The target is an ASCH domain protein from Planctomycetaceae. Its site combines a largely nonpolar patch, built from helical prolines, alanines, a leucine and a methionine, with a charged edge.

Target sequence: MSVPPTDKPHPDPDQITVGIRQPWVELILQGIKTIEVRTVNTRKRGRIYLYASKKLAETPPALAAAKRHDLDVTPLPRGVVVGSVELHNTRPIRKRDATAACVPGAMLDGQYAWELRDPVRFAEPLEVLFLPYGVWFYPWRRRG

The starting design, a 73-residue minibinder: QKFKYEDLSKSQKKEIYAKAEKLWNELKLKSGSSLKFIIKLEDGTIVRVEVIYWIYKGKLLIFIVDLKKLKKN

At the start, the binder's second and third strands cover the target's Pro60, Pro61, Leu63, Ala64, Pro104, Ala106 and Met107. The third strand also reaches target Lys67, while the binder's N-terminal loop meets target Arg68 and Asp70. All structures and affinity changes here are computed rather than measured, reflecting how a structure prediction model rates each variant's interface.

## Variant 1: position 54

Swapping Trp54 to Met on the binder's second strand increases predicted affinity. The tryptophan lies against target Thr59, Pro60, Pro61 and Met107, whereas the methionine rests on Pro60. A smaller footprint does not itself explain the gain, though a flexible side chain may let the sheet settle better than a rigid indole does. This variant becomes the running best.

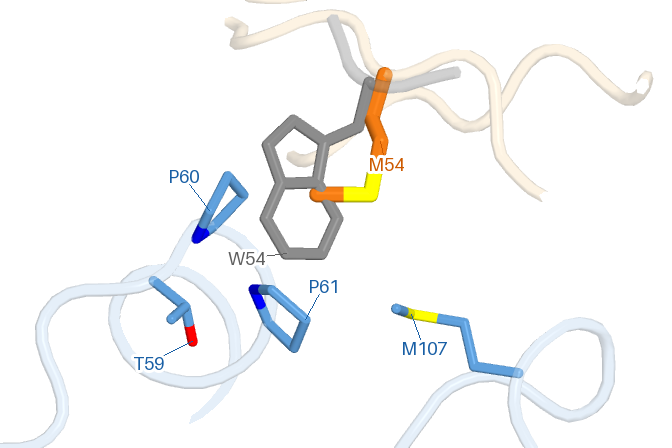
Trp54 to Met, with the old side chain in gray, the new one in orange, and target Thr59, Pro60, Pro61 and Met107 in blue. These views use one predicted model apiece and draw its polar contacts as dashes; a bond that most other predictions lack is treated as absent in the text.

## Variant 2: position 6

Changing Glu6 to Asp in the binder's N-terminal loop leaves predicted affinity about the same. The glutamate only grazes target Arg68, and the aspartate, one methylene shorter, makes no lasting contact. Little seems to be at stake either way, and the running best keeps Glu6.

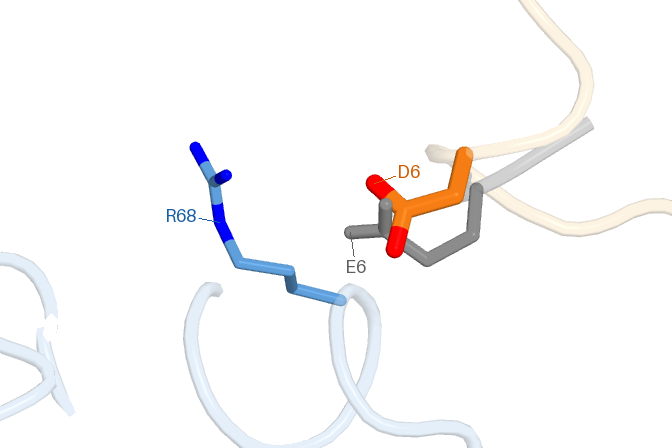
Glu6 to Asp, shown with target Arg68.

## Variant 3: positions 2, 6 and 67

Together, Lys2 to Gly, Glu6 to Arg and Leu67 to Lys are expected to reduce affinity sharply. The binder can no longer be placed with confidence, so only the old contacts offer clues. Glycine cannot keep Lys2's salt bridge to target Asp70, and the other swaps put positive charges where the binder meets target Arg68 and Lys67. Repulsion is plausible, but no swap can be singled out, and none is kept.

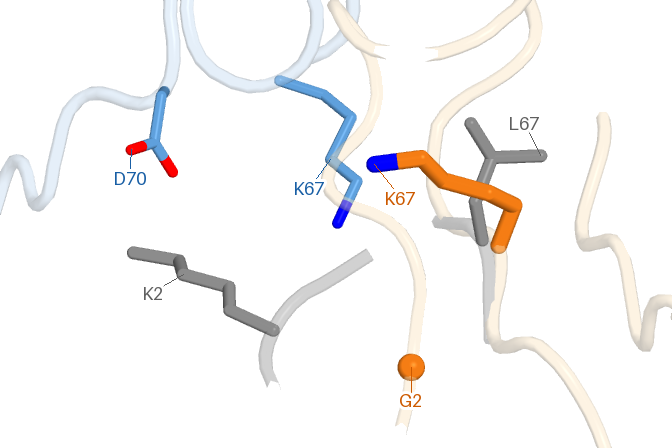
Lys2 to Gly and Leu67 to Lys, overlaid on the earlier design's pose beside target Lys67 and Asp70.

## Variant 4: positions 6, 11 and 13

When Glu6 to Asp is combined with Ser11 to Lys and Lys13 to Ile, predicted affinity increases. Asp6 now forms a salt bridge with target Arg68, while binder Tyr5 loses its hydrogen bond to that arginine. Binder Phe3 and Leu67 both gain backbone hydrogen bonds to target Lys67.

Positions 11 and 13, in the first helix, have no stable contact with the target before or after. Since Asp6 alone makes no difference, the helix swaps may act indirectly, perhaps by shifting how the loop sits. All three enter the running best.

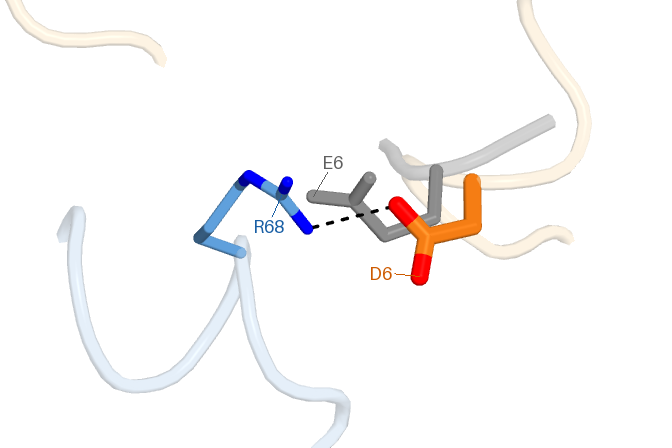
Glu6 to Asp in this combination, next to target Arg68.

## Variant 5: position 3

Predicted affinity decreases with Phe3 to Gln in the binder's loop. The backbone hydrogen bond to target Lys67 disappears, and the glutamine finds no regular partner. The salt bridges from binder Lys4 to target Asp70 and binder Asp6 to target Arg68 also go, as does Leu67's packing against target Lys67. Glutamine has the same backbone atoms, so the hydrophobic side chain probably helps position the loop. Phe3 stays.

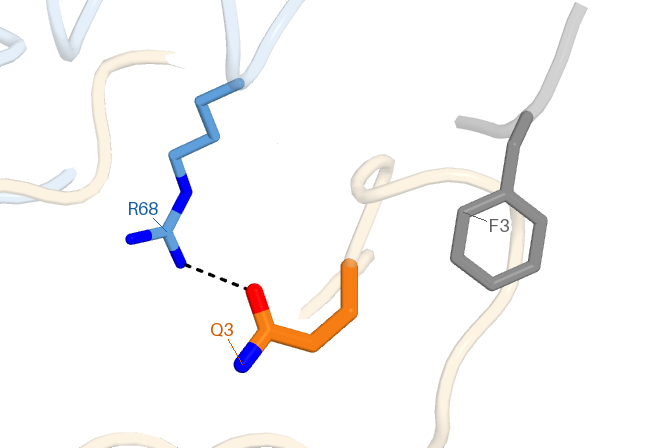
Phe3 to Gln near target Arg68, with the old binder superimposed on the new pose.

## Variant 6: positions 52, 56 and 63

Ile52 to Asn, Tyr56 to Gln and Phe63 to Asp bring a large decrease in predicted affinity. In the running best, Ile52 sits on target Pro60, Tyr56 covers Ala106 and Met107, and Phe63 spans Pro60, Pro61, Ala64, Pro104 and Met107. The variant has no reliable bound arrangement. Its polar groups would presumably have to shed water against a surface that offers few hydrogen bonds in return. The swaps are dropped.

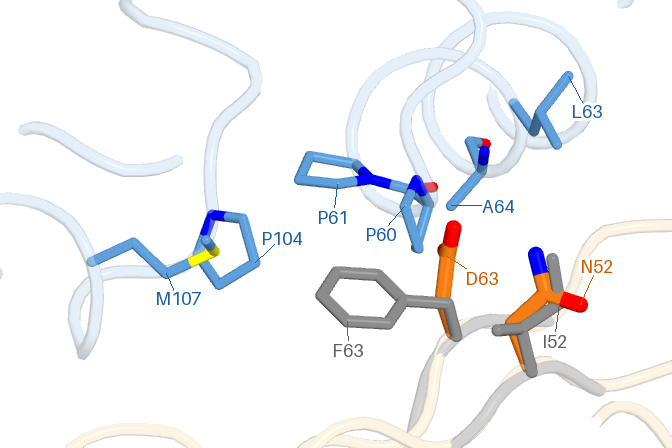
Phe63 to Asp and Ile52 to Asn, placed on the earlier pose with target Pro60, Pro61, Leu63, Ala64, Pro104 and Met107.

## Variant 7: position 5

The loop swap Tyr5 to Gln is expected to reduce affinity. Tyrosine lies against target Arg68, an aromatic ring being a good partner for arginine, but glutamine hardly reaches it. Binder Phe3 loses its hydrogen bond to target Lys67, Leu67 its packing on the same lysine, and Lys4 its salt bridge to target Asp70. The ring appears to steady its neighbors, and the running best retains it.

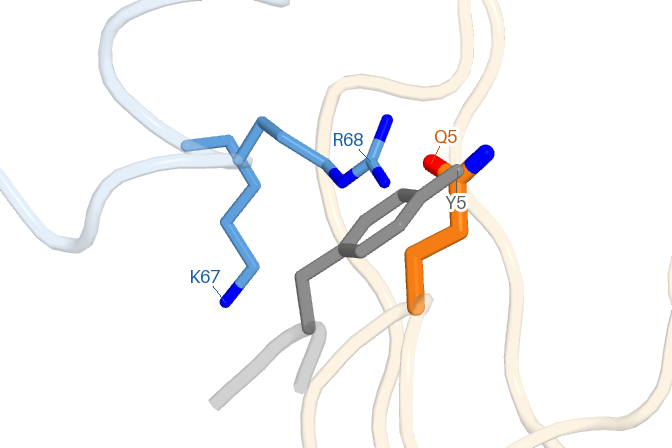
Tyr5 to Gln alongside target Lys67 and Arg68.

## Variant 8: positions 5, 54 and 56

With Tyr5 to Trp, Met54 to Trp and Tyr56 to Thr, predicted affinity decreases. Trp5 still leans on target Arg68, and Trp54 adds Pro61 to the target Pro60 and Met107 that Met54 touches in the running best. The short Thr56, however, only skims target Ala106 and Met107.

A new salt bridge from binder Lys57 to target Asp109 does not make up the difference. Both the missing ring at 56 and the return of Trp54, disfavored in the first variant, may contribute. Nothing is carried forward.

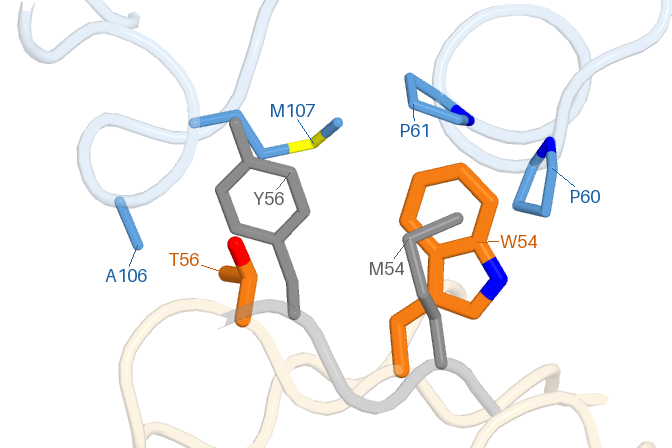
Met54 to Trp and Tyr56 to Thr, with target Pro60, Pro61, Ala106 and Met107.

## Variant 9: positions 3, 56 and 69

The combination of Phe3 to Leu, Tyr56 to Phe and Lys69 to Leu is expected to enhance affinity. Leu3 preserves the backbone hydrogen bond to target Lys67, and Phe56 still covers target Ala106 and Met107. Position 69, on the third strand, has no settled target contact in either form, and binder Leu67 loses its backbone hydrogen bond to Lys67.

Removing the hydroxyl at 56 may suit the nonpolar surroundings, but the contacts do not reveal the source of the gain. All three swaps join the running best.

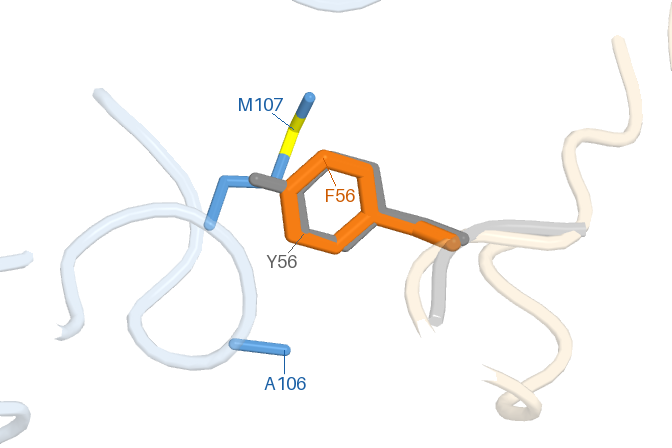
Tyr56 to Phe against target Ala106 and Met107.

## Variant 10: position 63

On the third strand, Phe63 to Lys decreases predicted affinity steeply. The phenylalanine fills the middle of the patch, among target Pro60, Pro61, Ala64, Pro104 and Met107, and with lysine no convincing complex emerges. This lone swap shows how sensitive the position is, probably because it removes a broad ring and would bury an unpaired charge. Phe63 remains.

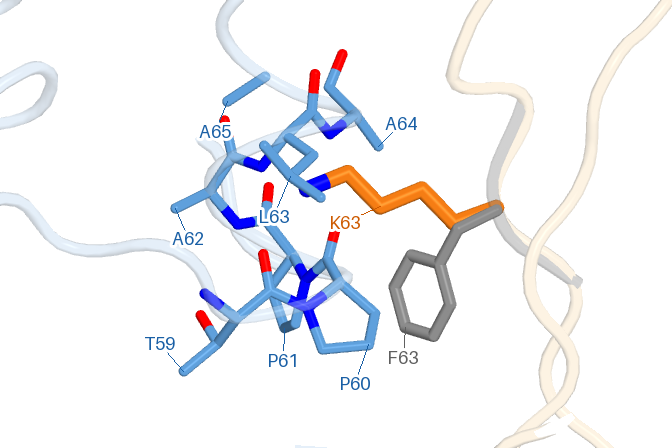
Phe63 to Lys, mapped onto the earlier pose beside target residues Thr59 through Ala65.

## Variant 11: position 2

Lys2 to Ile has essentially no effect on predicted affinity. The loop gives up Lys2's salt bridge to target Asp70, and the isoleucine merely brushes target Lys67. That bridge looks dispensable, perhaps because binder Lys4 also pairs with Asp70. The running best is unchanged.

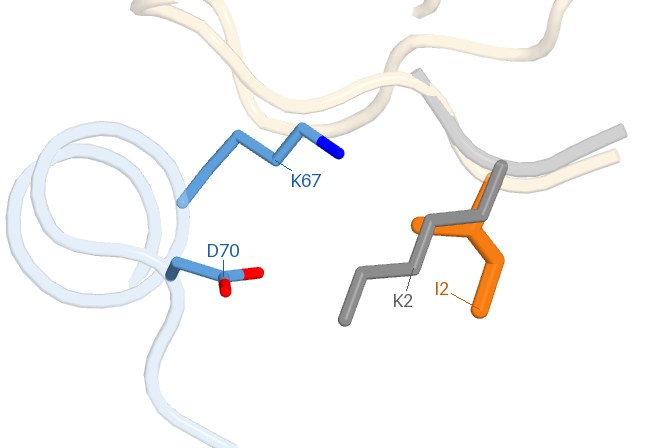
Lys2 to Ile near target Lys67 and Asp70.

## Variant 12: positions 2, 4 and 65

Making Lys2 to Gln, Lys4 to Leu and Val65 to Arg at once is expected to reduce affinity greatly. The binder's placement becomes uncertain. Both lysines that pair with target Asp70 are gone, and a long, charged arginine replaces the valine resting on target Leu63. Either the lost charge pairing or the mismatch on the strand could be responsible, and the set is discarded.

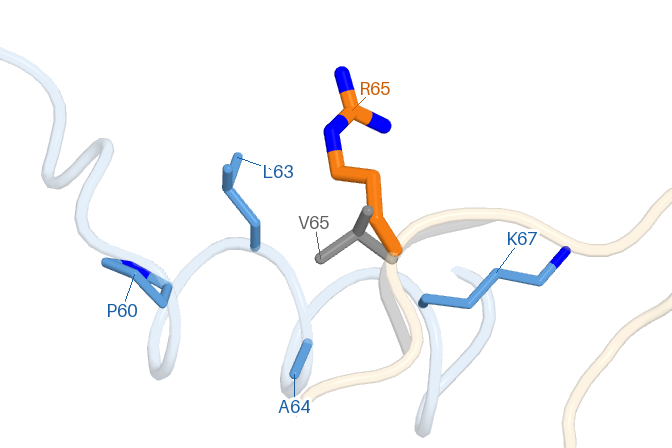
Val65 to Arg, overlaid on the earlier pose with target Pro60, Leu63, Ala64 and Lys67.

## Variant 13: positions 49, 56 and 65

After Val49 to Ala, Phe56 to Tyr and Val65 to Ile, predicted affinity holds about level. Position 49, on the second strand, does not engage the target with either residue. Tyr56 keeps the contacts with target Ala106 and Met107, and Ile65, branched and nonpolar like valine, stays on target Leu63. The result cautions against crediting Phe56 alone for the gain in variant 9. The running best stays as it is.

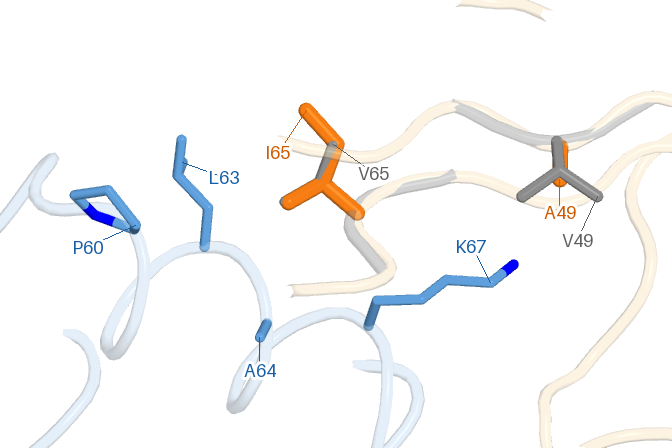
Val65 to Ile and Val49 to Ala, shown with target Pro60, Leu63, Ala64 and Lys67.

## Variant 14: positions 56, 61 and 65

The strand swaps Phe56 to Ala, Leu61 to Val and Val65 to Tyr cause a large decrease in predicted affinity. There is no dependable model of the new contacts. The first two shorten side chains that cover target Met107, while the third puts a bulky ring where valine meets target Leu63. Fit seems to matter even when no charge is added, though the effects cannot be separated. None is retained.

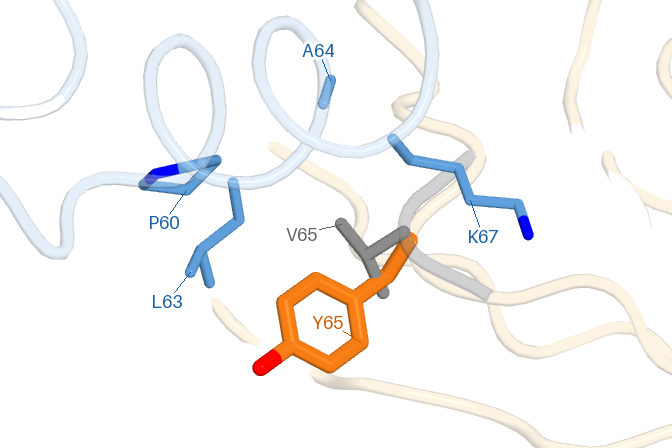
Val65 to Tyr, set on the earlier pose among target Pro60, Leu63, Ala64 and Lys67.

## Variant 15: position 66

Asp66 to Tyr, on the third strand, is expected to reduce affinity. Both residues make only glancing contact with target Lys67, so the contacts explain little. Asp66 does form a salt bridge with that lysine in the starting design, and its negative charge may still help at a distance. The running best keeps it.

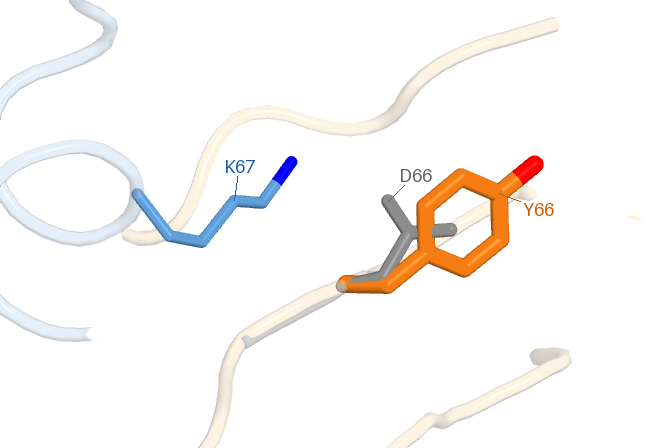
Asp66 to Tyr beside target Lys67.

## Variant 16: positions 56, 61 and 65

For Phe56 to Tyr, Leu61 to Gln and Val65 to Asp together, predicted affinity decreases sharply. The binder again lacks a well-defined position on the target. Tyr56 is tolerated in other variants, so suspicion falls on the amide and carboxylate, which replace hydrocarbon against target Met107 and Leu63 respectively. The variant is set aside.

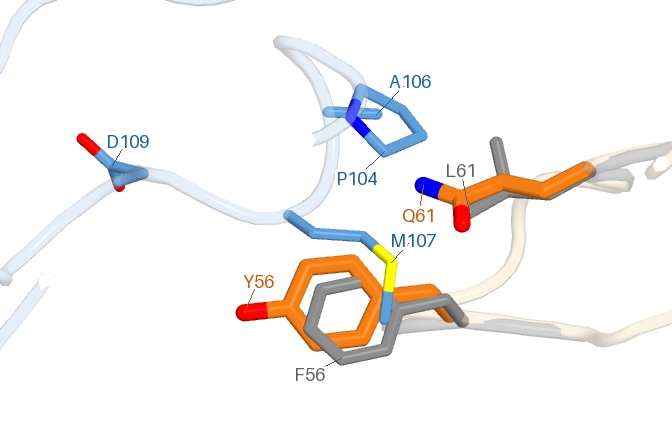
Phe56 to Tyr and Leu61 to Gln, superimposed on the earlier pose with target Pro104, Ala106, Met107 and Asp109.

## Variant 17: positions 3, 5 and 64

Leu3 to Phe, Tyr5 to Phe and Ile64 to Thr are expected to reduce affinity by a wide margin. Phe3 barely reaches target Lys67 and lacks Leu3's backbone hydrogen bond, and binder Lys4 loses its salt bridge to target Asp70. Phe5 still lies on target Arg68, while Thr64, like the isoleucine, only grazes target Ala64 and Lys67.

Target Lys67 gains a salt bridge from binder Asp66 and a backbone hydrogen bond with binder Leu67, but these do not compensate. The loop may have shifted, although Phe3 is accommodated in earlier designs and the contacts do not fully explain so large a loss. The swaps are not kept.

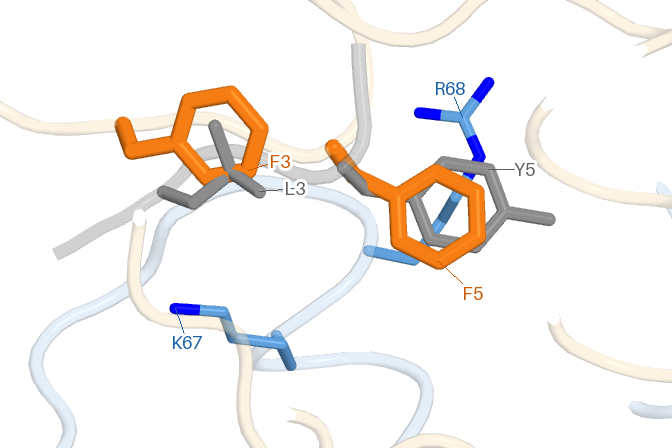
Tyr5 to Phe and Leu3 to Phe, with target Lys67 and Arg68.

## The overall best and what the target favors

Variant 9 is the overall best, with much higher predicted affinity than the start. It carries Phe3 to Leu, Glu6 to Asp, Ser11 to Lys, Lys13 to Ile, Trp54 to Met, Tyr56 to Phe and Lys69 to Leu, and its interface is modelled with confidence.

Final sequence: QKLKYDDLSKKQIKEIYAKAEKLWNELKLKSGSSLKFIIKLEDGTIVRVEVIYMIFKGKLLIFIVDLKLLKKN

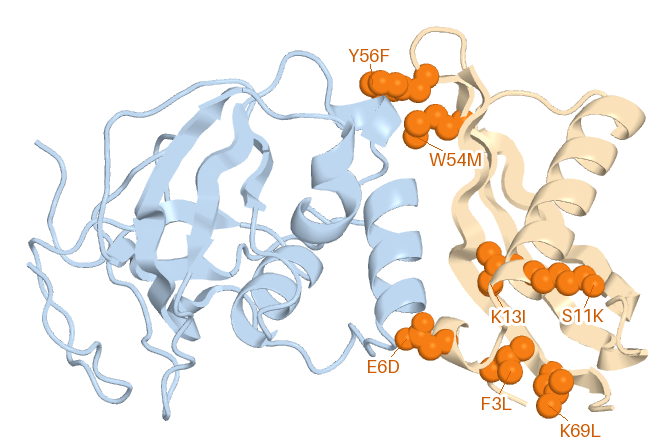
The whole final complex, with the target in pale blue, the binder in pale orange and side chains that differ from the start as orange spheres.

The predictions favor a nonpolar sheet face centered on binder Phe63, over the target's prolines, Ala64 and Met107. Around it, Ile52 and Met54 cover target Pro60, with methionine preferred to tryptophan. An aromatic ring at 56 and leucine at 61 cover target Met107, and valine or isoleucine at 65 suits target Leu63.

At the charged edge, they favor complementary charges on a well-positioned loop. Binder Lys4 pairs with target Asp70, with Lys2 apparently optional, while Tyr5 and Asp6 hold target Arg68. Near target Lys67, the preference is for aspartate at 66 and a hydrophobic residue at 3 that maintains the backbone hydrogen bond.

The predictions argue against glutamine at 3 or 5, and most clearly against a charge at 63. On the evidence of combined swaps, they also disfavor polar or charged residues elsewhere on the nonpolar face, smaller side chains over target Met107, a bulky residue at 65, and leaving target Asp70 without a lysine partner.